# Mutations in a minibinder against 7-cyano-7-deazaguanine synthase

The target was 7-cyano-7-deazaguanine synthase from *Cupriavidus taiwanensis*: MTQRAIVLLSGGLDSATVLAMARAQGFETYALSMRYGQRHSSELEAAKRVAAALGAVRHEIVDLDLRRFGGSALTDDALEVPTDGASGGIPVTYVPARNTIMLSLALGWAEAVGGRDLFFGANAVDYSGYPDCRPEYVAAYETLANLATKAGVEGDRFRVHAPIIDMTKGEIIRAGIALGVDYSLTVSCYQADDDGRACGVCDSCRIRRAGFEAAGVPDPTRYQAAA

The starting binder had 76 residues: QKFKVSNSKSAEDFKSGMKYVRSLAEKYFETNDEKYKEELKQLYEDFKKISENPYARWIISFLFFVFLDIKLHDSQ

In silico complex, binder last:
Amino acid sequence: MTQRAIVLLSGGLDSATVLAMARAQGFETYALSMRYGQRHSSELEAAKRVAAALGAVRHEIVDLDLRRFGGSALTDDALEVPTDGASGGIPVTYVPARNTIMLSLALGWAEAVGGRDLFFGANAVDYSGYPDCRPEYVAAYETLANLATKAGVEGDRFRVHAPIIDMTKGEIIRAGIALGVDYSLTVSCYQADDDGRACGVCDSCRIRRAGFEAAGVPDPTRYQAAA
Amino acid sequence: QKFKVSNSKSAEDFKSGMKYVRSLAEKYFETNDEKYKEELKQLYEDFKKISENPYARWIISFLFFVFLDIKLHDSQ
């Protein structure tokens, strides 16, 4: 019987690699994406392309209006901060508790379809300041998943996978190339245009470009016209 | 100095295990000495024996990447 896994899929480089890794482990993959505002819709279109290319059995997009809680950088004009080297600077796309919210949706879906495996792209190397990207967080969430579900309390245990948690961007890219990921399908830029072209100057673009250089592969990213 | 998987019970112990795996991989890529590849294979089997531990599963995932990278390296 083929095992089913729910994979969080944002349309970015990291989540695309995680989807490929789940497939390589023999899982039927069920991709889950969140739409939570009007910004960066090109990321969601990228998620659709990636899910199709990597053979996800289903791809569900959940609409969540987190603006109701306030404090989201997605809607707050006052969150433009200087770029003068604050290593703890909060990305404009930061949403409080996002991994916990997304994993909980994935958990509900997993139990409904008879899956027991959740995959997501938590990475402690590039995002070391984020509390929901740490090994301890992932282990704690797995404990919660098995306490919070009928299947878990009955002994049919869930597993939460963070396969890229300790990998550099270059390592992630090399793994994905070996697994057949076409990174030209992905969008990682915080300021991508409607066609998904990268700005080339945001922190995500710099990490991505350096990652391709470190991996020794030509950068397939389409960039916007010179700014 | 060899890493003992049976003593790996905490996040800190598994973090040390990741560091050890990286060191072996680097030595293999630098020297092509098969003893490093064989030790990596043994670690993979040992971590699989404790895969109910989530920290072990993450090291297993990294070892899978290392073996993919070794396969590419060996094919040049």

The target site combined a nonpolar strip (Pro135, Ala139, Pro163, Ile165, Met167, Ala175, Ala178 and Leu179) with charged residues, including Glu142, Asp166, Glu171 and Arg174. The binder faced it with helix 3 and part of helix 1. All structures and binding outcomes were computed predictions, with no affinity measurements behind them.

Each mutant was built on and compared with the template, the best design at that point. All mutations were in the binder.

## Glutamate 12 to lysine, phenylalanine 29 to leucine, serine 61 to alanine, aspartate 69 to glutamate

In binder helix 3, Ser61 lay against target Pro163 and Asp69 paired with target Arg174; the two helix 1 residues had no steady contact. Predicted binding was far weaker, and the template stood. The mutant could not be placed reliably, leaving the cause unresolved.

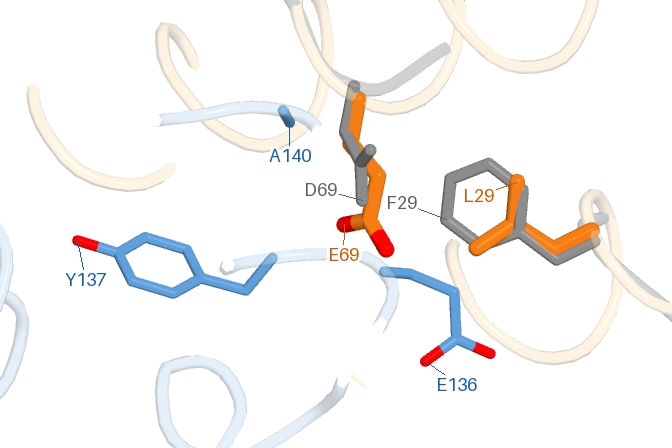
Aspartate 69 to glutamate and phenylalanine 29 to leucine (old gray, new orange), with the old binder overlaid on the new pose and target Glu136, Tyr137 and Ala140 in blue. These views use one predicted model apiece and draw its polar contacts as dashes; the text follows the consensus of the predictions, so the two can differ.

## Serine 8 to alanine, methionine 18 to asparagine, aspartate 69 to glutamate, leucine 72 to lysine

Binder Met18, in helix 1, rested on target Asp166. Asp69 paired with target Arg174, which Leu72 grazed, while Ser8 had no partner. The modelled interface improved greatly, and this mutant became the template. Asn18 hydrogen-bonded to Asp166, plausibly suiting a carboxylate better than methionine had. Glu69 kept the salt bridge, although Lys72 brought a like charge near Arg174. No mutation could be credited alone.

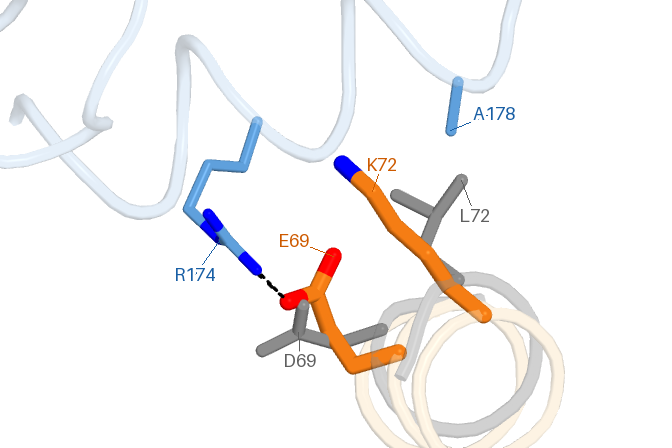
Aspartate 69 to glutamate and leucine 72 to lysine, with target Arg174 and Ala178.

## Alanine 8 to leucine, asparagine 18 to isoleucine, glutamate 69 to aspartate

The binder's Asn18 and Glu69 engaged target Asp166 and Arg174, whereas loop residue Ala8 was free. Predicted binding weakened, so the template stayed. Asp69 preserved the salt bridge, but Ile18 replaced a hydrogen bond with nonpolar packing against a charge, a likely penalty.

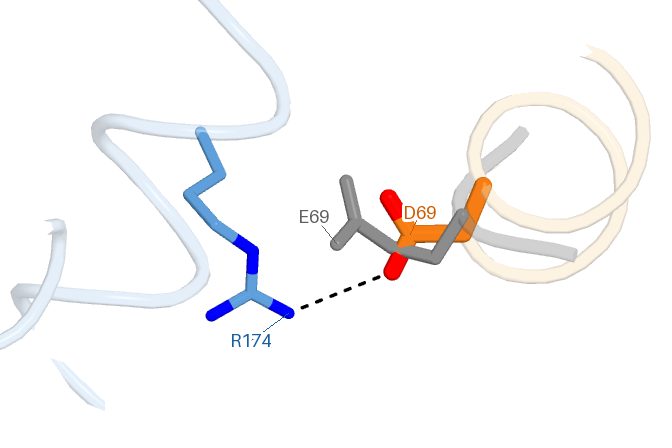
Glutamate 69 to aspartate, with target Arg174.

## Alanine 8 to leucine, glutamate 52 to aspartate

Of these binder loop residues, only Glu52 reached the target, brushing its Glu142. The pair was predicted to be tolerated but was not retained. Leu8 and Asp52 stayed equally peripheral, probably explaining the indifference.

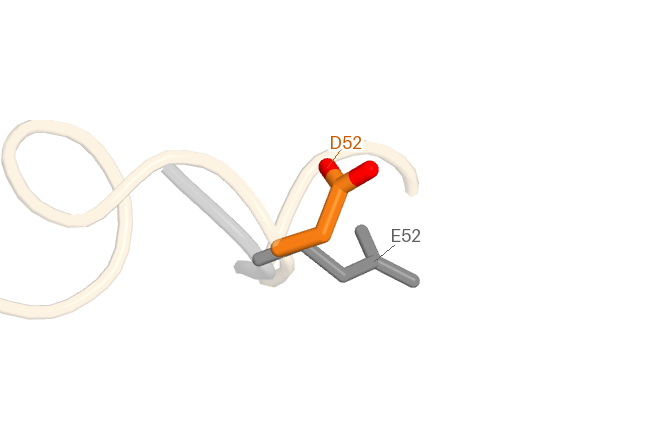
Glutamate 52 to aspartate, with no target residue close enough to draw.

## Asparagine 18 to arginine, asparagine 53 to histidine

Binder Asn18 hydrogen-bonded to target Asp166; Asn53, in a loop, had no partner. The modelled interface deteriorated sharply, and the mutant was dropped. Arg18 did form a salt bridge with Asp166, but binder Phe62 lost target Met167. Arginine's bulk may have disturbed nearby packing, although His53, still without contacts, could have contributed.

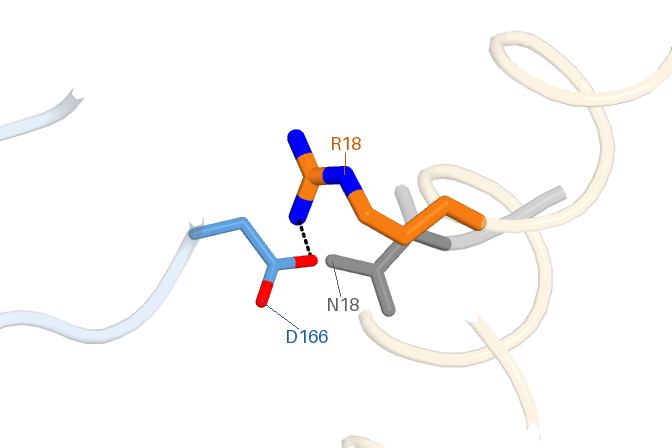
Asparagine 18 to arginine, with target Asp166.

## Alanine 8 to leucine, asparagine 18 to isoleucine, phenylalanine 64 to isoleucine, glutamate 69 to aspartate

An earlier trio, affecting contacts with target Asp166 and Arg174, returned alongside a mutation of Phe64, which skimmed target Leu179. The set was predicted to be damaging and was discarded. Ile64 made no steady contact, and binder Trp58 lost target Ile165. Ile18 against Asp166 was again a plausible liability.

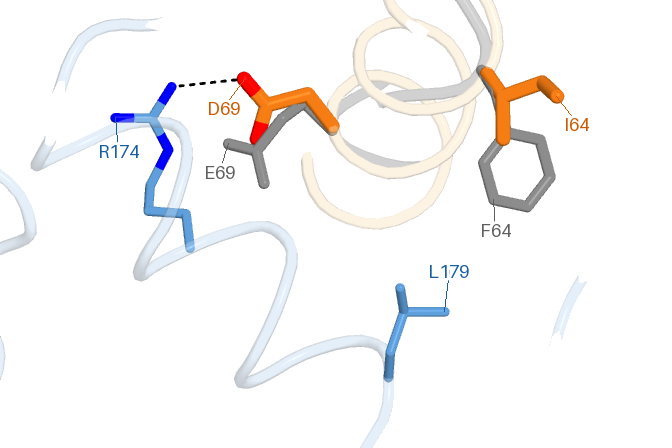
Glutamate 69 to aspartate and phenylalanine 64 to isoleucine, with target Arg174 and Leu179.

## Lysine 37 to leucine, isoleucine 59 to valine

Neither Lys37 in helix 2 nor Ile59 in helix 3 steadily touched the target. Predicted binding was stronger, making this the new template. The replacements also stayed off the interface, so their contacts offered no explanation. Binder Ala11 moved from target Glu136 to Pro135 and binder Phe62 gained target Glu171, perhaps because the helices settled differently.

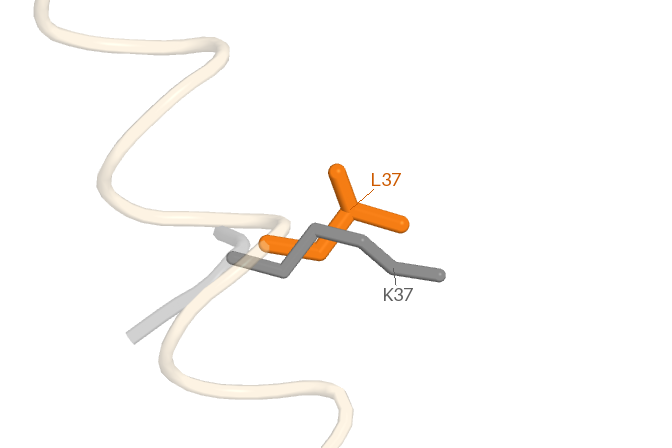
Lysine 37 to leucine, with no target residue nearby.

## Tyrosine 55 to asparagine, arginine 57 to lysine

Early in binder helix 3, Tyr55 covered target Pro135 and Ala139, while Arg57 engaged target Glu142, Arg159 and the Val160 backbone. Predicted binding hardly changed, and the template remained. Asn55 only grazed Pro135, suggesting the ring was dispensable. Lys57 met target His161 and kept the Glu142 salt bridge, so either positive side chain apparently served.

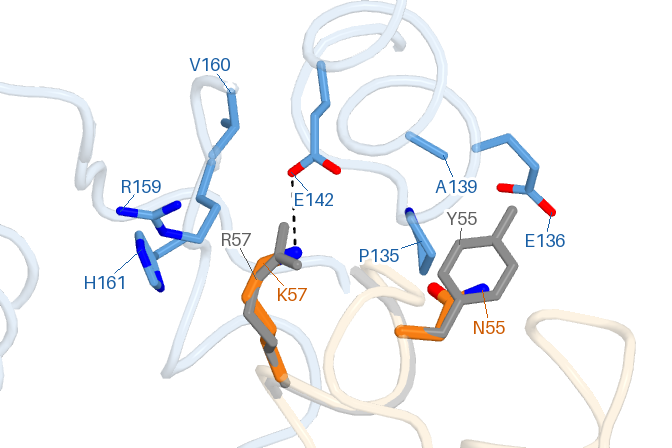
Tyrosine 55 to asparagine and arginine 57 to lysine, with target Pro135, Glu142 and His161.

## Arginine 22 to phenylalanine, arginine 57 to methionine, tryptophan 58 to valine, phenylalanine 64 to aspartate

Binder Arg22 held target Glu171 and the Asp166 backbone, and Arg57 paired with target Glu142. Trp58 covered target Pro135, Ile165 and Asp166; Phe64 now lay on target Ala24 and Leu179. The combination was predicted to be severely damaging and was rejected. No dependable pose emerged, plausibly because salt bridges and broad aromatic packing were removed together.

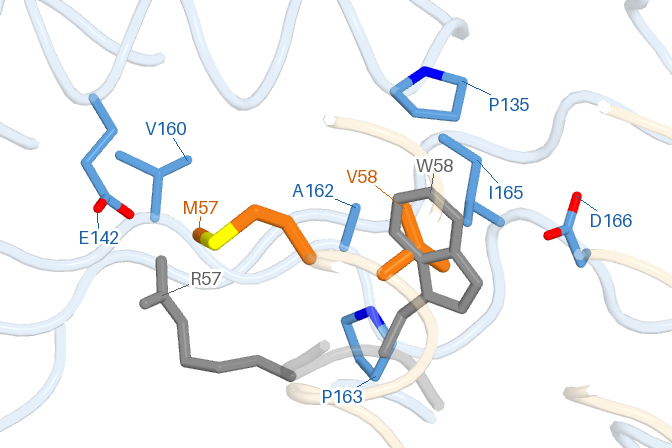
Tryptophan 58 to valine and arginine 57 to methionine, with target Pro135, Glu142 and Ile165.

## Serine 10 to threonine, lysine 19 to asparagine, glutamate 52 to aspartate

Binder Ser10 and Lys19 lacked steady contacts, and Glu52 only skimmed target Glu142. The modelled interface was essentially unchanged, and the template was kept. The replacements were probably too peripheral to matter.

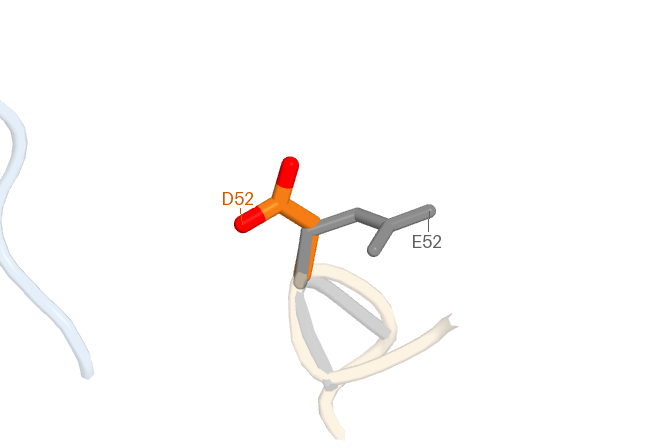
Glutamate 52 to aspartate, with no target residue in drawing range.

## Asparagine 18 to isoleucine, asparagine 32 to lysine, glutamate 52 to aspartate, phenylalanine 64 to isoleucine

Binder Asn18 bonded to target Asp166 and Phe64 touched target Ala24 and Leu179; the loop residues made little or no contact. Predicted binding was much weaker, and nothing was carried forward. Ile18 packed without the hydrogen bond, Ile64 lost its partners, and binder Arg57 released the target's Val160 backbone. Every mutant bearing Ile18 had fared poorly, implicating it without isolating it.

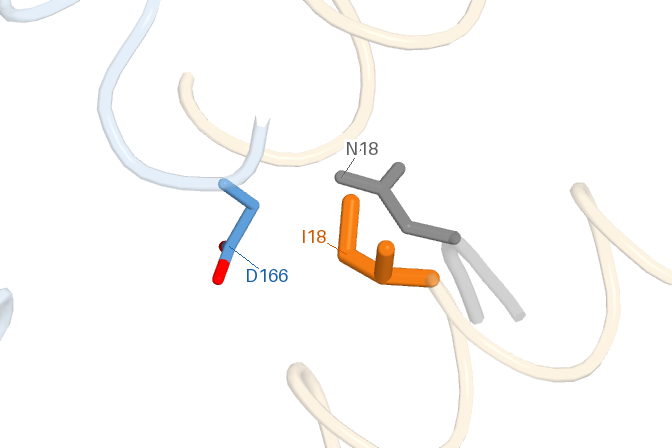
Asparagine 18 to isoleucine, with target Asp166.

## Glutamate 52 to aspartate, serine 61 to alanine, phenylalanine 64 to glutamate

Binder Glu52 brushed target Glu142, Ser61 sat on target Pro163, and Phe64 met target Ala24 and Leu179. A slight improvement in the modelled interface made this the template. Ala61 stayed on Pro163, where a small, helix-favoring methyl group may suit the nonpolar ring. Glu64 merely grazed target Gln25. With Ala61 and Glu69 both accepted, suspicion for the first mutant fell on binder Lys12 or Leu29.

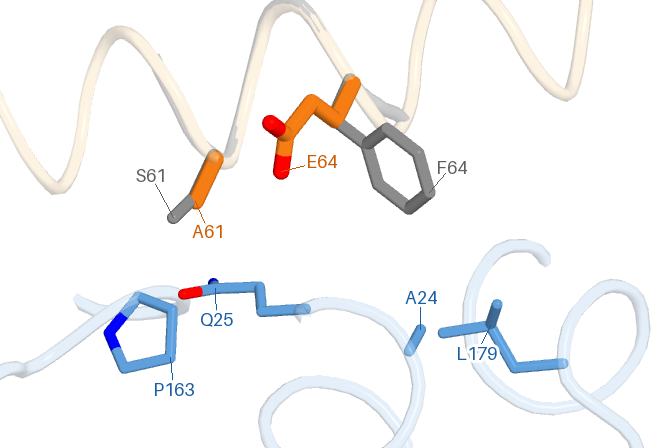
Serine 61 to alanine and phenylalanine 64 to glutamate, with target Gln25, Pro163 and Leu179.

## Alanine 61 to threonine, phenylalanine 65 to arginine

Binder Ala61 touched target Pro163, and Phe65 nestled among target Met167, Glu171, Arg174 and Ala175. Predicted binding became far weaker, leaving the template in place. No reliable pose was found. Burying a charge where the ring had been was a likely cost, though branched threonine might also have crowded Pro163.

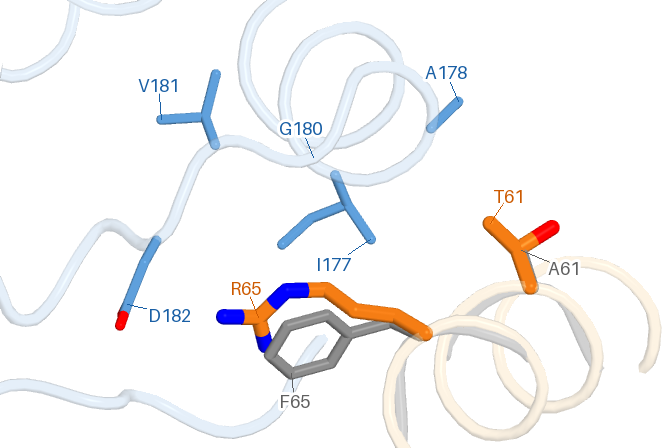
Alanine 61 to threonine and phenylalanine 65 to arginine, with the old binder overlaid on the new pose by target Ile177, Ala178 and Asp182.

## Phenylalanine 62 to tyrosine, phenylalanine 65 to lysine

Both binder rings pressed against target Met167 and Glu171. The modelled interface deteriorated greatly, and the mutant was set aside. Lys65 formed a salt bridge with Glu171, but the pose shifted: Tyr62 moved onto target Asp166, which lost its hydrogen bonds to binder Asn18 and Arg22. An added ion pair apparently could not replace the nonpolar packing.

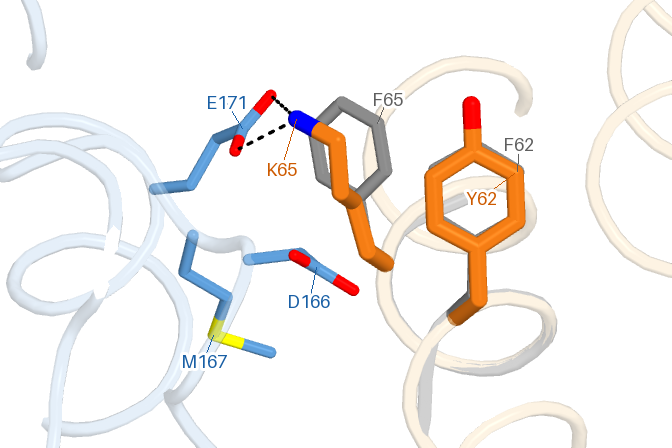
Phenylalanine 62 to tyrosine and phenylalanine 65 to lysine, with the old binder overlaid on the new pose by target Asp166, Met167 and Glu171.

## Arginine 22 to asparagine, alanine 61 to methionine, leucine 68 to isoleucine, glutamate 69 to leucine

Binder Arg22 bridged target Asp166 and Glu171, and Glu69 paired with target Arg174. Ala61 met target Pro163, while Leu68 covered target Ala178 and Leu179. These mutations were predicted to be highly damaging and were not kept. The binder's placement became uncertain; lost salt bridges and crowding by Met61 were both possible causes.

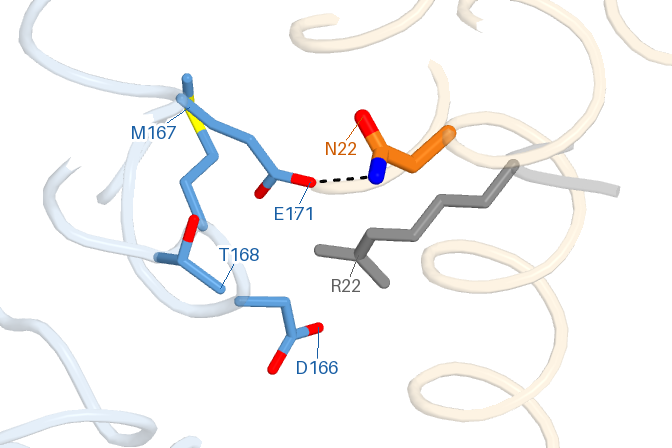
Arginine 22 to asparagine, with target Asp166, Met167, Thr168 and Glu171.

## Serine 10 to threonine, asparagine 18 to alanine, valine 21 to isoleucine, lysine 35 to serine

Among these binder residues, only Asn18 had a steady partner, target Asp166. Predicted binding stayed about level, and the template was retained. Ala18 scarcely reached Asp166, so the hydrogen bond appeared dispensable. Bulk or shape might therefore better explain the results with isoleucine and arginine.

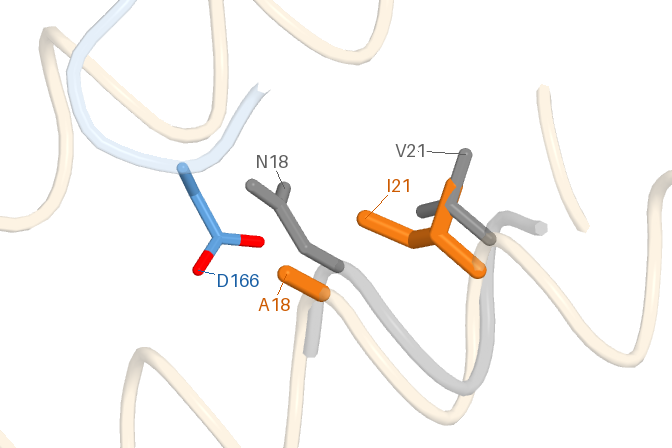
Asparagine 18 to alanine and valine 21 to isoleucine, with target Asp166.

## Tyrosine 55 to methionine, tryptophan 58 to tyrosine

Binder Tyr55 touched target Pro135 and Ala139, and Trp58 spanned target Pro135, Pro163, Ile165 and Asp166. The exchange was predicted to be tolerated, without displacing the template. Met55 kept Pro135, and Tyr58 kept all but Pro163, suggesting that another aromatic ring could cover this patch.

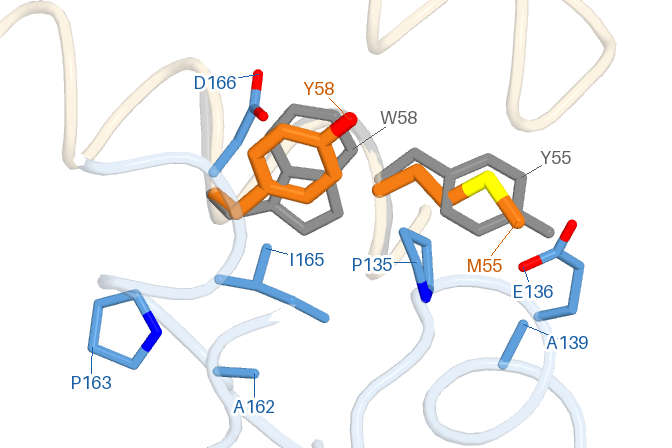
Tyrosine 55 to methionine and tryptophan 58 to tyrosine, with target Pro135, Pro163, Ile165 and Asp166.

## The resulting design and what the predictions favored

The best design, predicted to bind far more strongly than the start, was the template carrying Ala8, Asn18, Leu37, Asp52, Val59, Ala61, Glu64, Glu69 and Lys72: QKFKVSNAKSAEDFKSGNKYVRSLAEKYFETNDEKYLEELKQLYEDFKKISDNPYARWVIAFLEFVFLEIKKHDSQ

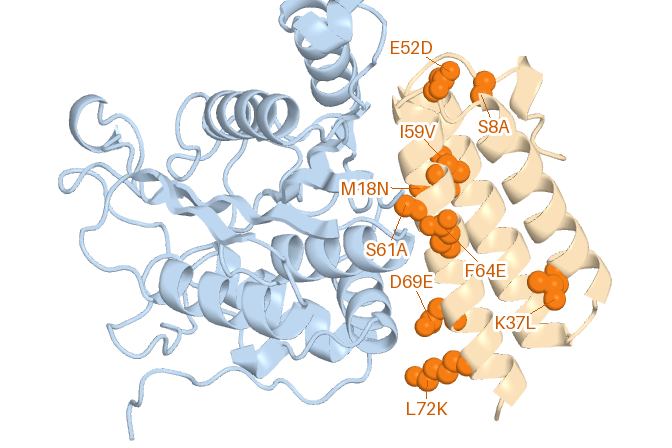
The final complex, with the target pale blue, the binder pale orange and mutated side chains as orange spheres.

The predictions favored a nonpolar face on binder helix 3: an aromatic residue at 58 over target Pro135 and Ile165, a small one at 61 against target Pro163, and phenylalanines at 62 and 65 around target Met167. Leu68 completed that face against target Ala178 and Leu179.

Around it, they favored complementary charges: Arg22 for target Asp166 and Glu171, arginine or lysine at 57 for target Glu142, and an acidic residue at 69 for target Arg174. Binder position 18 did best with compact asparagine or alanine, whereas 8, 52 and 55 were permissive.

The predictions disfavored isoleucine or arginine at 18, positive charge at 65, larger residues at 61 and loss of Arg22. Because every mutant combined several mutations, each of these preferences remained an inference.